An antibody Fv against ribosomal protein uL23

The surface covered by the binder was a patch where helix, strand and loop residues from the first half of the target met its C-terminal tail. The target was large ribosomal subunit protein uL23 from Planctomycetota, and the binder was an antibody Fv.

Target sequence: MHALYIVKKPLVTEKITYGMNEHNQYAFEVDPRASKTEIKKAVEELYNVKVVGVNTQLRKGKHRRLKYGVVTEPLQKRAIVRLAEGSTIELF

Starting design: VH: QVQLQESGPGLVKPSETLSLTCTVSGFMVYYLSRHWVRQAPGKGLEWLGVINLFEETRYNTPFTSRLTISVDTSKNQFSLKLSSVTAADTAVYYCARSISRHFDHWGQGTLVTVSS VL: EIVLTQSPDFQSVTPKEKVTITCRASQSVGDNLHWYQQKPDQSPKLLIKHTSKLASGIPSRFSGSGSGTDFTLTINSLEAEDAATYYCQQSHSSLWTFGQGTKLEIK

Folding the sequences together gives this model.
């Protein structure tokens, strides 16, 4: 699976910001079909970094109210990626 | 398919503000850095500045007082404003993105002419 | 500011020949040196990222080498379609810069 299809977007919260500062960790929304190994390779290729750990979680999609009813959005998969010492994802 | 497209007026009067928008489709916005680069006719590429996921900016030294880069995440857009323009600001303006400190996608460019 | 100086500014070359273009940085840029191709009336296109890594979809006749302050873009067997202006770009410092460009023409 191509790296651009695996890593969809980073996730930014106060907790994620804390992890970036304290543990060299970065959060992403990823393709629900992606394995930890695929996520590791994708992040390493996209950002030119070394990944030492990947944790994943699936989250249920939100229910959205539309004019004809309620739909459930697709599952979201989140990945928390820890980089090796000396590797960073540059904010610029 | 990732696409960036510049839009805005092609003619701007001296001393006014040049304003451009880059509309983005088909790519992830976060941790991506969003850049503006320009090229005067017949000249080389000039990096103008960048805005990151925290909306923090860096501007090339000559532009620090005149340049504003901003983002509208709800529209998947980012913008350039360059104030107090002169004929020297005539150029093709490109929006571009970077993931790992290089420009992997560019817009098609839009010519902006500064003239009375 | 890190100044990138390319050599030569201009080169007229014969198809099938090996072409080299150099980029010298005023201070070390590590491996944060990238190469772009720009054809007339087109946007730049990434060729080489991080000194030597070939970008997706770029023919293998292109390669990059170097380190620190001295970098080289090589076209091992020039094709007619390679007539373009080539730029190096550094992203080591907070202020990103381009070389002045090298224009290649076909004899």

All structures here, and the binding verdicts drawn from them, were computed rather than measured. Binder residues carry H: or L: for the heavy or light chain, and target residues have no prefix. Numbering runs sequentially along each chain and follows no antibody scheme. Each mutant was made from, and compared with, the working design, meaning the best so far. At first this was the starting design, which could not be placed reliably on the target, so its contacts were unknown.

The first mutant, H:V50I, lengthened a valine in CDR-H2 by one carbon. Introducing it gave a decline in predicted binding. The Fv still had no dependable position, so no contact could explain the drop.

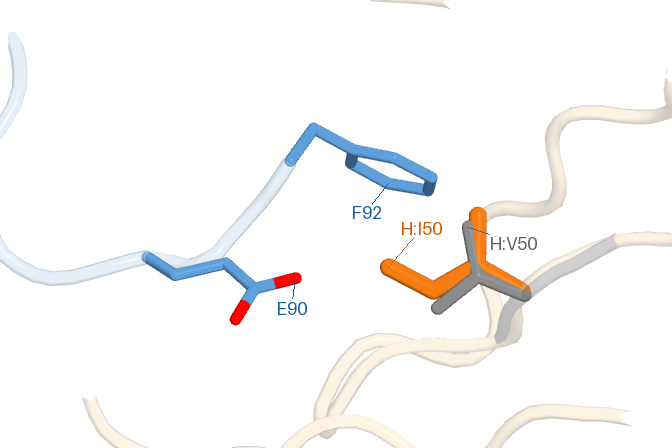
H:V50I near Glu90 and Phe92, with the old binder laid onto the new pose, the old side chain gray, the new one orange and target residues blue. These views use one predicted model apiece and draw its polar contacts as dashes; a bond that most other predictions lack is treated as absent in the text.

L:S91K put a long, positively charged lysine in place of a small serine in CDR-L3. In the model it likely left complex formation unaffected. The placement remained uncertain, and the change was not kept.

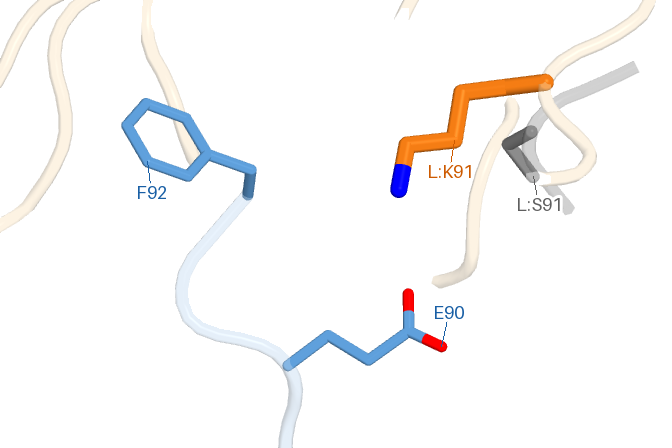
L:S91K with target Glu90 and Phe92.

H:E56R turned a negative charge in CDR-H2 into a positive one. Relative to the working design, the prediction was that it probably bound worse. No trustworthy pose emerged to show why.

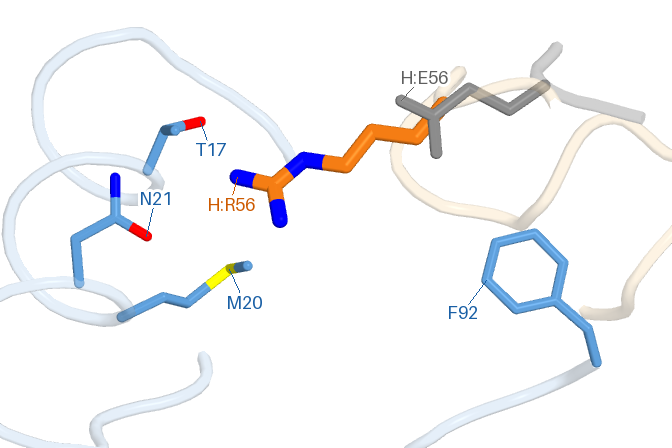
H:E56R with target Thr17, Met20, Asn21 and Phe92.

H:Y30V/I99L/S100F removed an aromatic ring from CDR-H1, and in CDR-H3 reshaped one hydrophobic side chain and added a ring beside it. These changes brought a decline in predicted binding. Without a settled pose, their effects could not be separated.

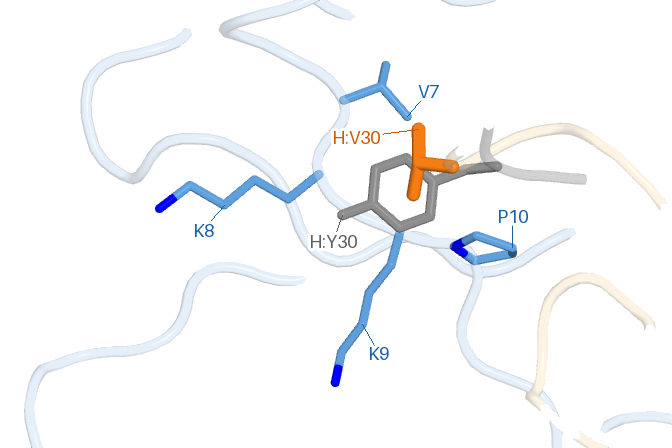
H:Y30V near Val7, Lys8, Lys9 and Pro10, with the old binder laid onto the new pose.

H:I99P/L:D31I/L:K53Q placed a proline in CDR-H3 and removed a charge from each of CDR-L1 and CDR-L2. As modelled, the set likely disfavored complex formation. Proline can restrict a loop's shape, but there were no reliable contacts to support that explanation.

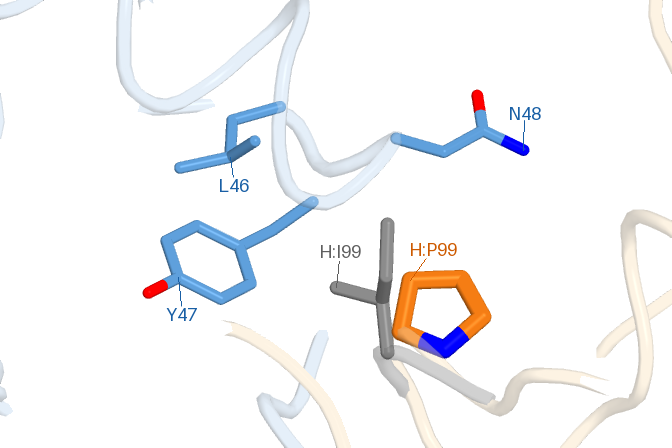
H:I99P near Leu46, Tyr47 and Asn48, with the old binder laid onto the new pose.

H:Y31R/N52I/R58L added a charge to CDR-H1 and made two polar positions in CDR-H2 hydrophobic. Compared with the working design, it was predicted to bind worse. Where it sat on the target was again unclear.

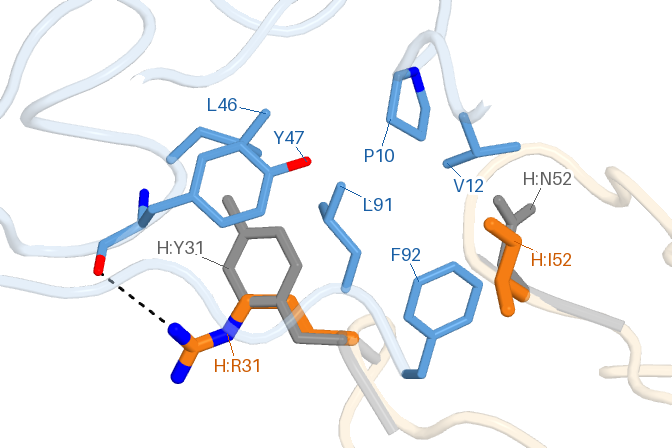
H:Y31R/N52I near Pro10, Leu46, Tyr47 and Phe92, with the old binder laid onto the new pose.

H:M28D/F54S/R58F introduced an acid in CDR-H1, while CDR-H2 gave up one phenylalanine and acquired another in place of an arginine. The result was a decline in computed binding. The structure was too uncertain to suggest a cause, and the starting design remained the working design.

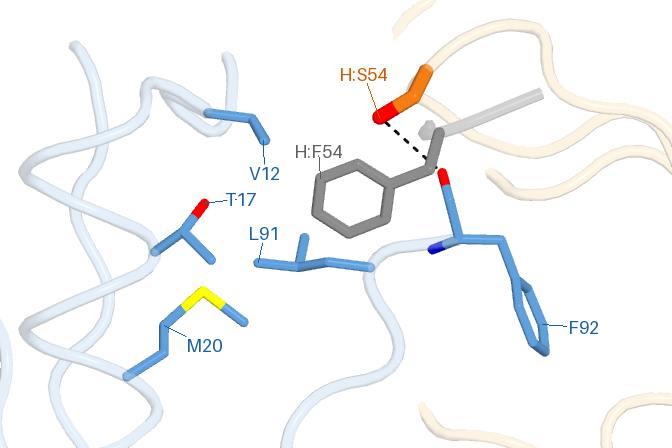
H:F54S with target Val12, Thr17, Met20, Leu91 and Phe92.

H:Y31V/R34W/E56R shrank a tyrosine and exchanged an arginine for tryptophan in CDR-H1, and repeated the charge reversal in CDR-H2. None of the old residues had known contacts. In the model this combination likely favored complex formation, by a large margin, and it became the working design.

The Fv now had a defined pose. H:Val31 lay against Val7 and Tyr47, H:Arg56 rested on the terminal Phe92, and H:Trp34 made no consistent target contact. A compact valine may have suited that hydrophobic spot, and the tryptophan may have acted within the Fv. No single change could be credited, although H:E56R alone had clearly not been enough.

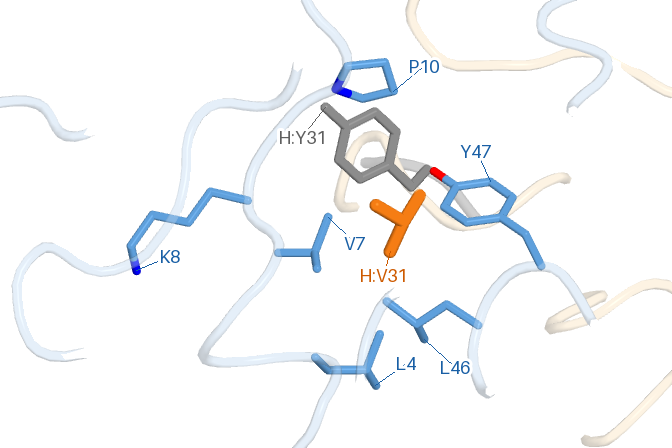
H:Y31V near Leu4, Val7, Leu46 and Tyr47, with the old binder laid onto the new pose.

H:S33T/V50Y/S100V altered all three heavy-chain loops. H:Ser33 had grazed Phe92, and H:Val50 had packed against it. H:Ser100 had leaned on Leu46, with a hydrogen bond to the Glu45 backbone and a backbone-to-backbone bond with Leu46. Relative to the working design, the mutant was predicted to bind far worse. The defined pose disappeared. Crowding around Phe92 or a branched, nonpolar residue against the target backbone could each have been responsible.

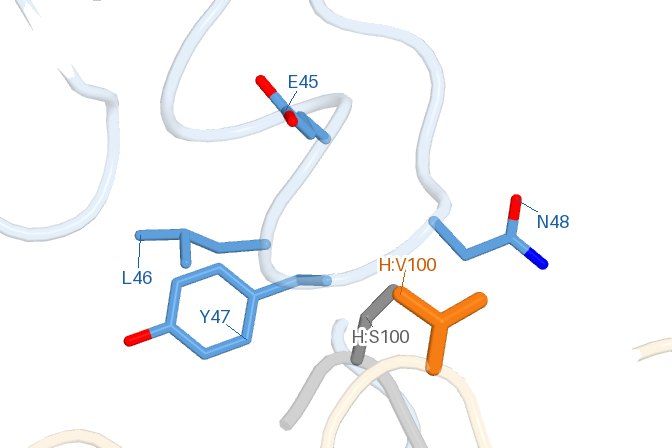
H:S100V with target Glu45, Leu46, Tyr47 and Asn48.

L:S94I replaced a CDR-L3 serine that had only brushed Glu90. Introducing it gave an improvement in predicted binding, and it was carried forward. L:Ile94 packed against both Glu90 and Phe92, and elsewhere H:Leu32 gained contact with Leu4. The larger hydrophobic side chain probably helped enclose the Phe92 ring, which serine had not reached.

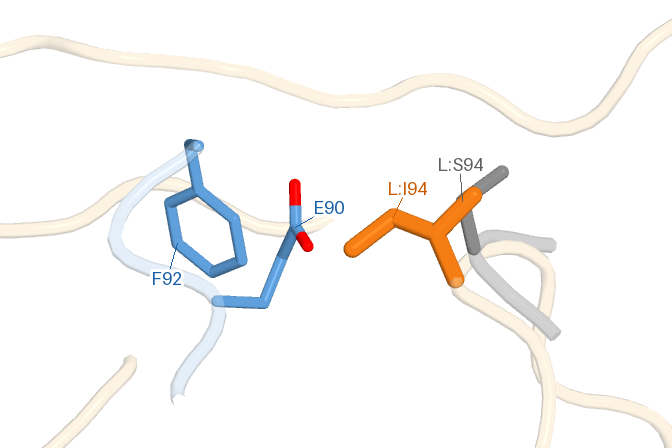
L:S94I with target Glu90 and Phe92.

L:S91K was then tried in the new background, where L:Ser91 had no persistent contact with the target. By the computation, it likely disfavored complex formation, and strongly. The Fv could no longer be placed with confidence. No direct contact of the serine explained this, though lysine may have been too bulky or too charged for the site. Its earlier neutrality perhaps meant only that the starting design had no pose to lose.

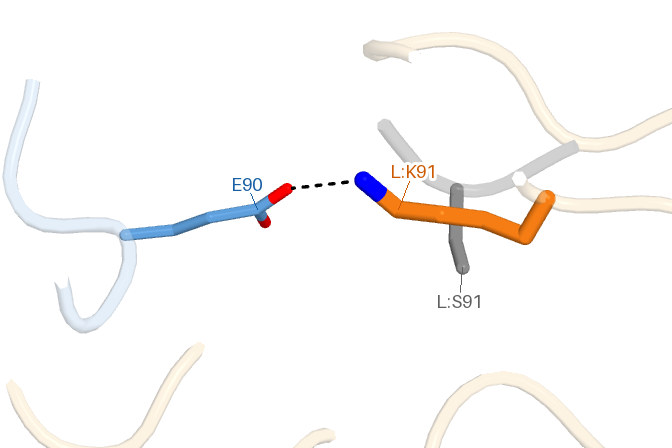
L:S91K with target Glu90.

L:N32Q added a methylene to a CDR-L1 asparagine that had been hydrogen-bonded to Asn48. Against the working design, it probably bound worse, according to the model. L:Gln32 made only glancing contact with Asn48, and the bond was gone. Since the amide group was retained, its reach seemed to be what mattered.

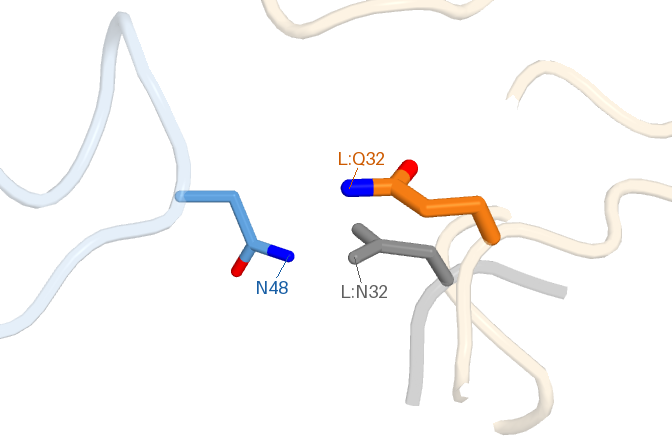
L:N32Q with target Asn48.

H:R56L substituted leucine for the CDR-H2 arginine lying on Phe92. The change produced a steep decline in predicted binding. No reliable pose survived, which suggested that a hydrophobic side chain was not sufficient here, even beside an aromatic ring.

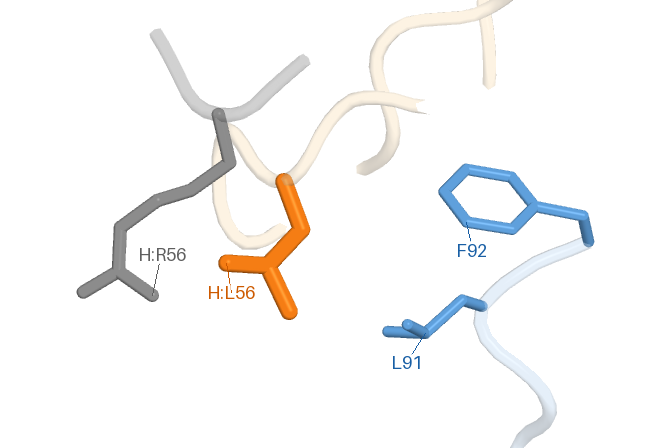
H:R56L with target Leu91 and Phe92.

H:R56Y exchanged the same arginine, with its Phe92 contact, for an aromatic residue bearing a hydroxyl. As modelled, it likely disfavored complex formation to a large degree. The placement again became uncertain. Tyrosine apparently could not stand in for arginine's flexible reach and positive tip, which may have suited the free carboxylate at the end of the target chain.

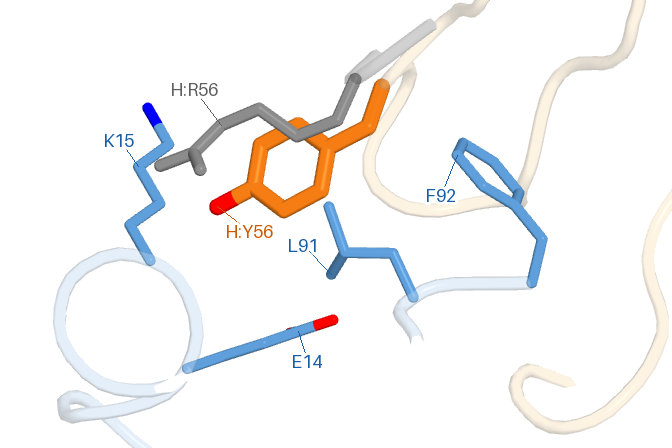
H:R56Y with target Glu14, Lys15, Leu91 and Phe92.

H:V50W put tryptophan where the CDR-H2 valine had touched Phe92. Relative to the working design, it was expected to bind worse. H:Trp50 lay against Glu90 instead, and both H:Asn52 and H:Arg58 lost their packing with Phe92. The indole probably displaced that ring from its seat. Isoleucine and tyrosine, also larger than valine, had appeared here in poorer mutants too, though with less clear evidence.

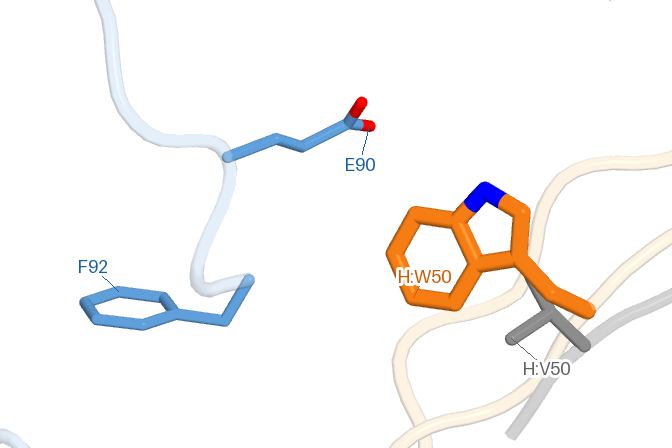
H:V50W with target Glu90 and Phe92.

H:Y30I/H:S100N/L:D31Y changed three interface residues. H:Tyr30 had rested against Lys9, H:Ser100 had hydrogen-bonded to the backbone of Glu45 and Leu46, and L:Asp31 had hydrogen-bonded to Asn48. Introducing the set gave a large decline in predicted binding. The model no longer settled on a pose. Disturbing any of these contacts might have caused this, and the mutant did not distinguish among them.

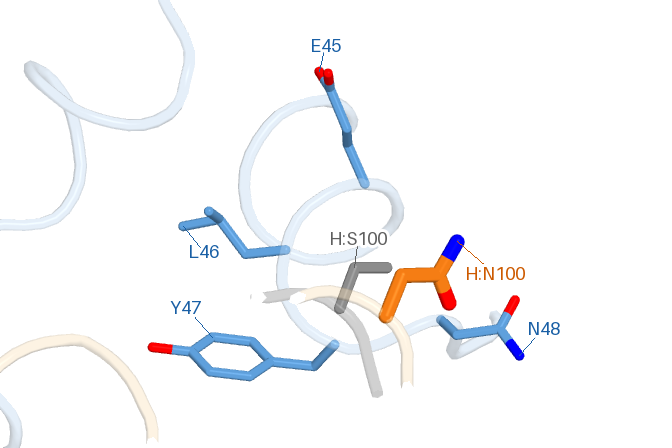
H:S100N with target Glu45, Leu46, Tyr47 and Asn48.

H:R56T put a short polar residue in place of the arginine on Phe92. In the prediction it likely disfavored complex formation, by a wide margin. H:Thr56 scarcely reached Leu91. H:Asn52 came away from Phe92, and Asn48 lost both its hydrogen bond with L:Asn32 and its packing with L:His50, while H:Phe27 gained contact with Leu4. With leucine, tyrosine and threonine all faring badly, the arginine appeared to steady the orientation of the whole Fv in this background.

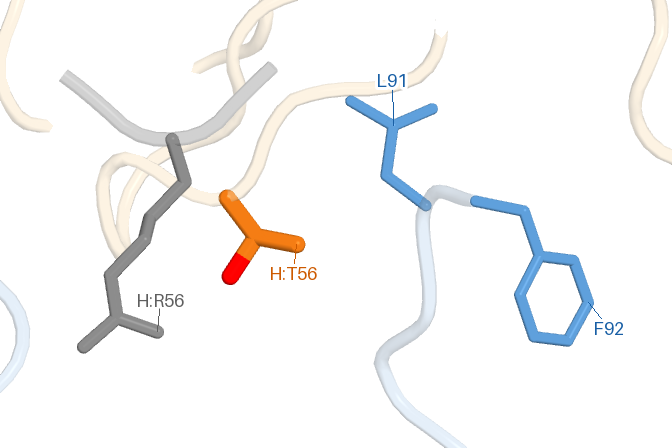
H:R56T with target Leu91 and Phe92.

H:V29S swapped a CDR-H1 valine with no stable target contact for a smaller, polar serine. Relative to the working design, the prediction was that it probably bound better, and it was kept. H:Ser29 lightly touched Leu4 and Lys8, and H:Ser33 now packed against Phe92. The serine's own faint contacts hardly explained the gain, so a small adjustment of the loop seemed more likely.

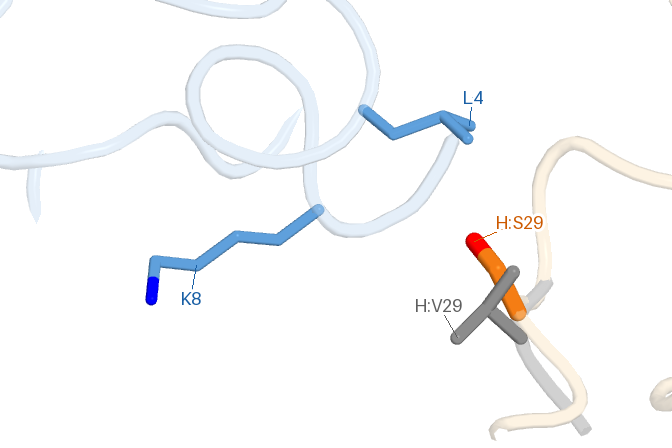
H:V29S with target Leu4 and Lys8.

The best design overall carried H:V29S/Y31V/R34W/E56R and L:S94I. It was predicted to bind far better than the starting design, and its interface was modelled with confidence.

Final design: VH: QVQLQESGPGLVKPSETLSLTCTVSGFMSYVLSWHWVRQAPGKGLEWLGVINLFERTRYNTPFTSRLTISVDTSKNQFSLKLSSVTAADTAVYYCARSISRHFDHWGQGTLVTVSS VL: EIVLTQSPDFQSVTPKEKVTITCRASQSVGDNLHWYQQKPDQSPKLLIKHTSKLASGIPSRFSGSGSGTDFTLTINSLEAEDAATYYCQQSHSILWTFGQGTKLEIK

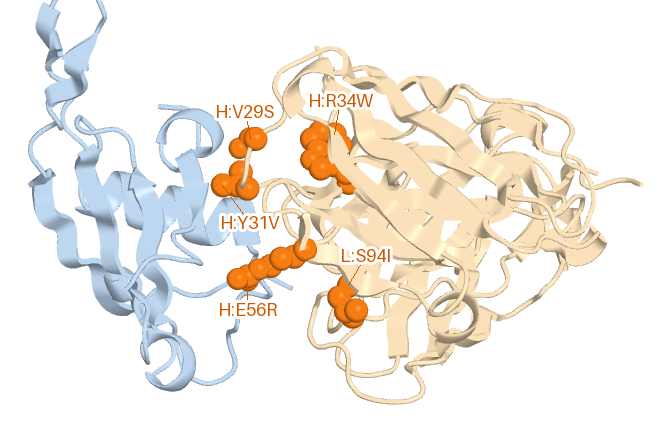
The whole final complex, with the target pale blue, the binder pale orange and side chains that differ from the start as orange spheres.

The predictions favored a binder that surrounded the target's terminal Phe92. That ring was held by the small H:Ser33 and H:Val50, by H:Asn52, H:Arg56 and H:Arg58, and by the hydrophobic L:Ile94. In the final model H:Asn52 and H:Arg56 also hydrogen-bonded to the Leu91 backbone, and H:Arg56 touched Val12. Arginine was the preferred residue at that position, but only once H:Val31 and H:Trp34 had arrived with it.

Nearby, the modelled interface used aliphatic side chains at H:Val31, H:Leu32 and H:Ile99 to cover Leu4, Val7 and Leu46. The aromatic H:Tyr30 lay on Lys9, and H:Phe54 on Lys9, Pro10 and Val12. Polar groups supplied hydrogen bonds, from H:Ser100 to the Glu45 and Leu46 backbone, from H:Arg101 to the Tyr47 and Thr88 backbone, and from L:Asp31 and L:Asn32 to Asn48. Many of these positions were never changed alone, so their preferences remained inferences. At the edge of the site, H:Ser29 was favored over valine.

The predictions argued against enlarging H:Val50, lengthening L:Asn32, replacing L:Ser91 with lysine, or trading H:Arg56 for a hydrophobic, aromatic or short polar residue. Every mutant that replaced H:Ser100 was also predicted to bind worse, though always in company with other changes.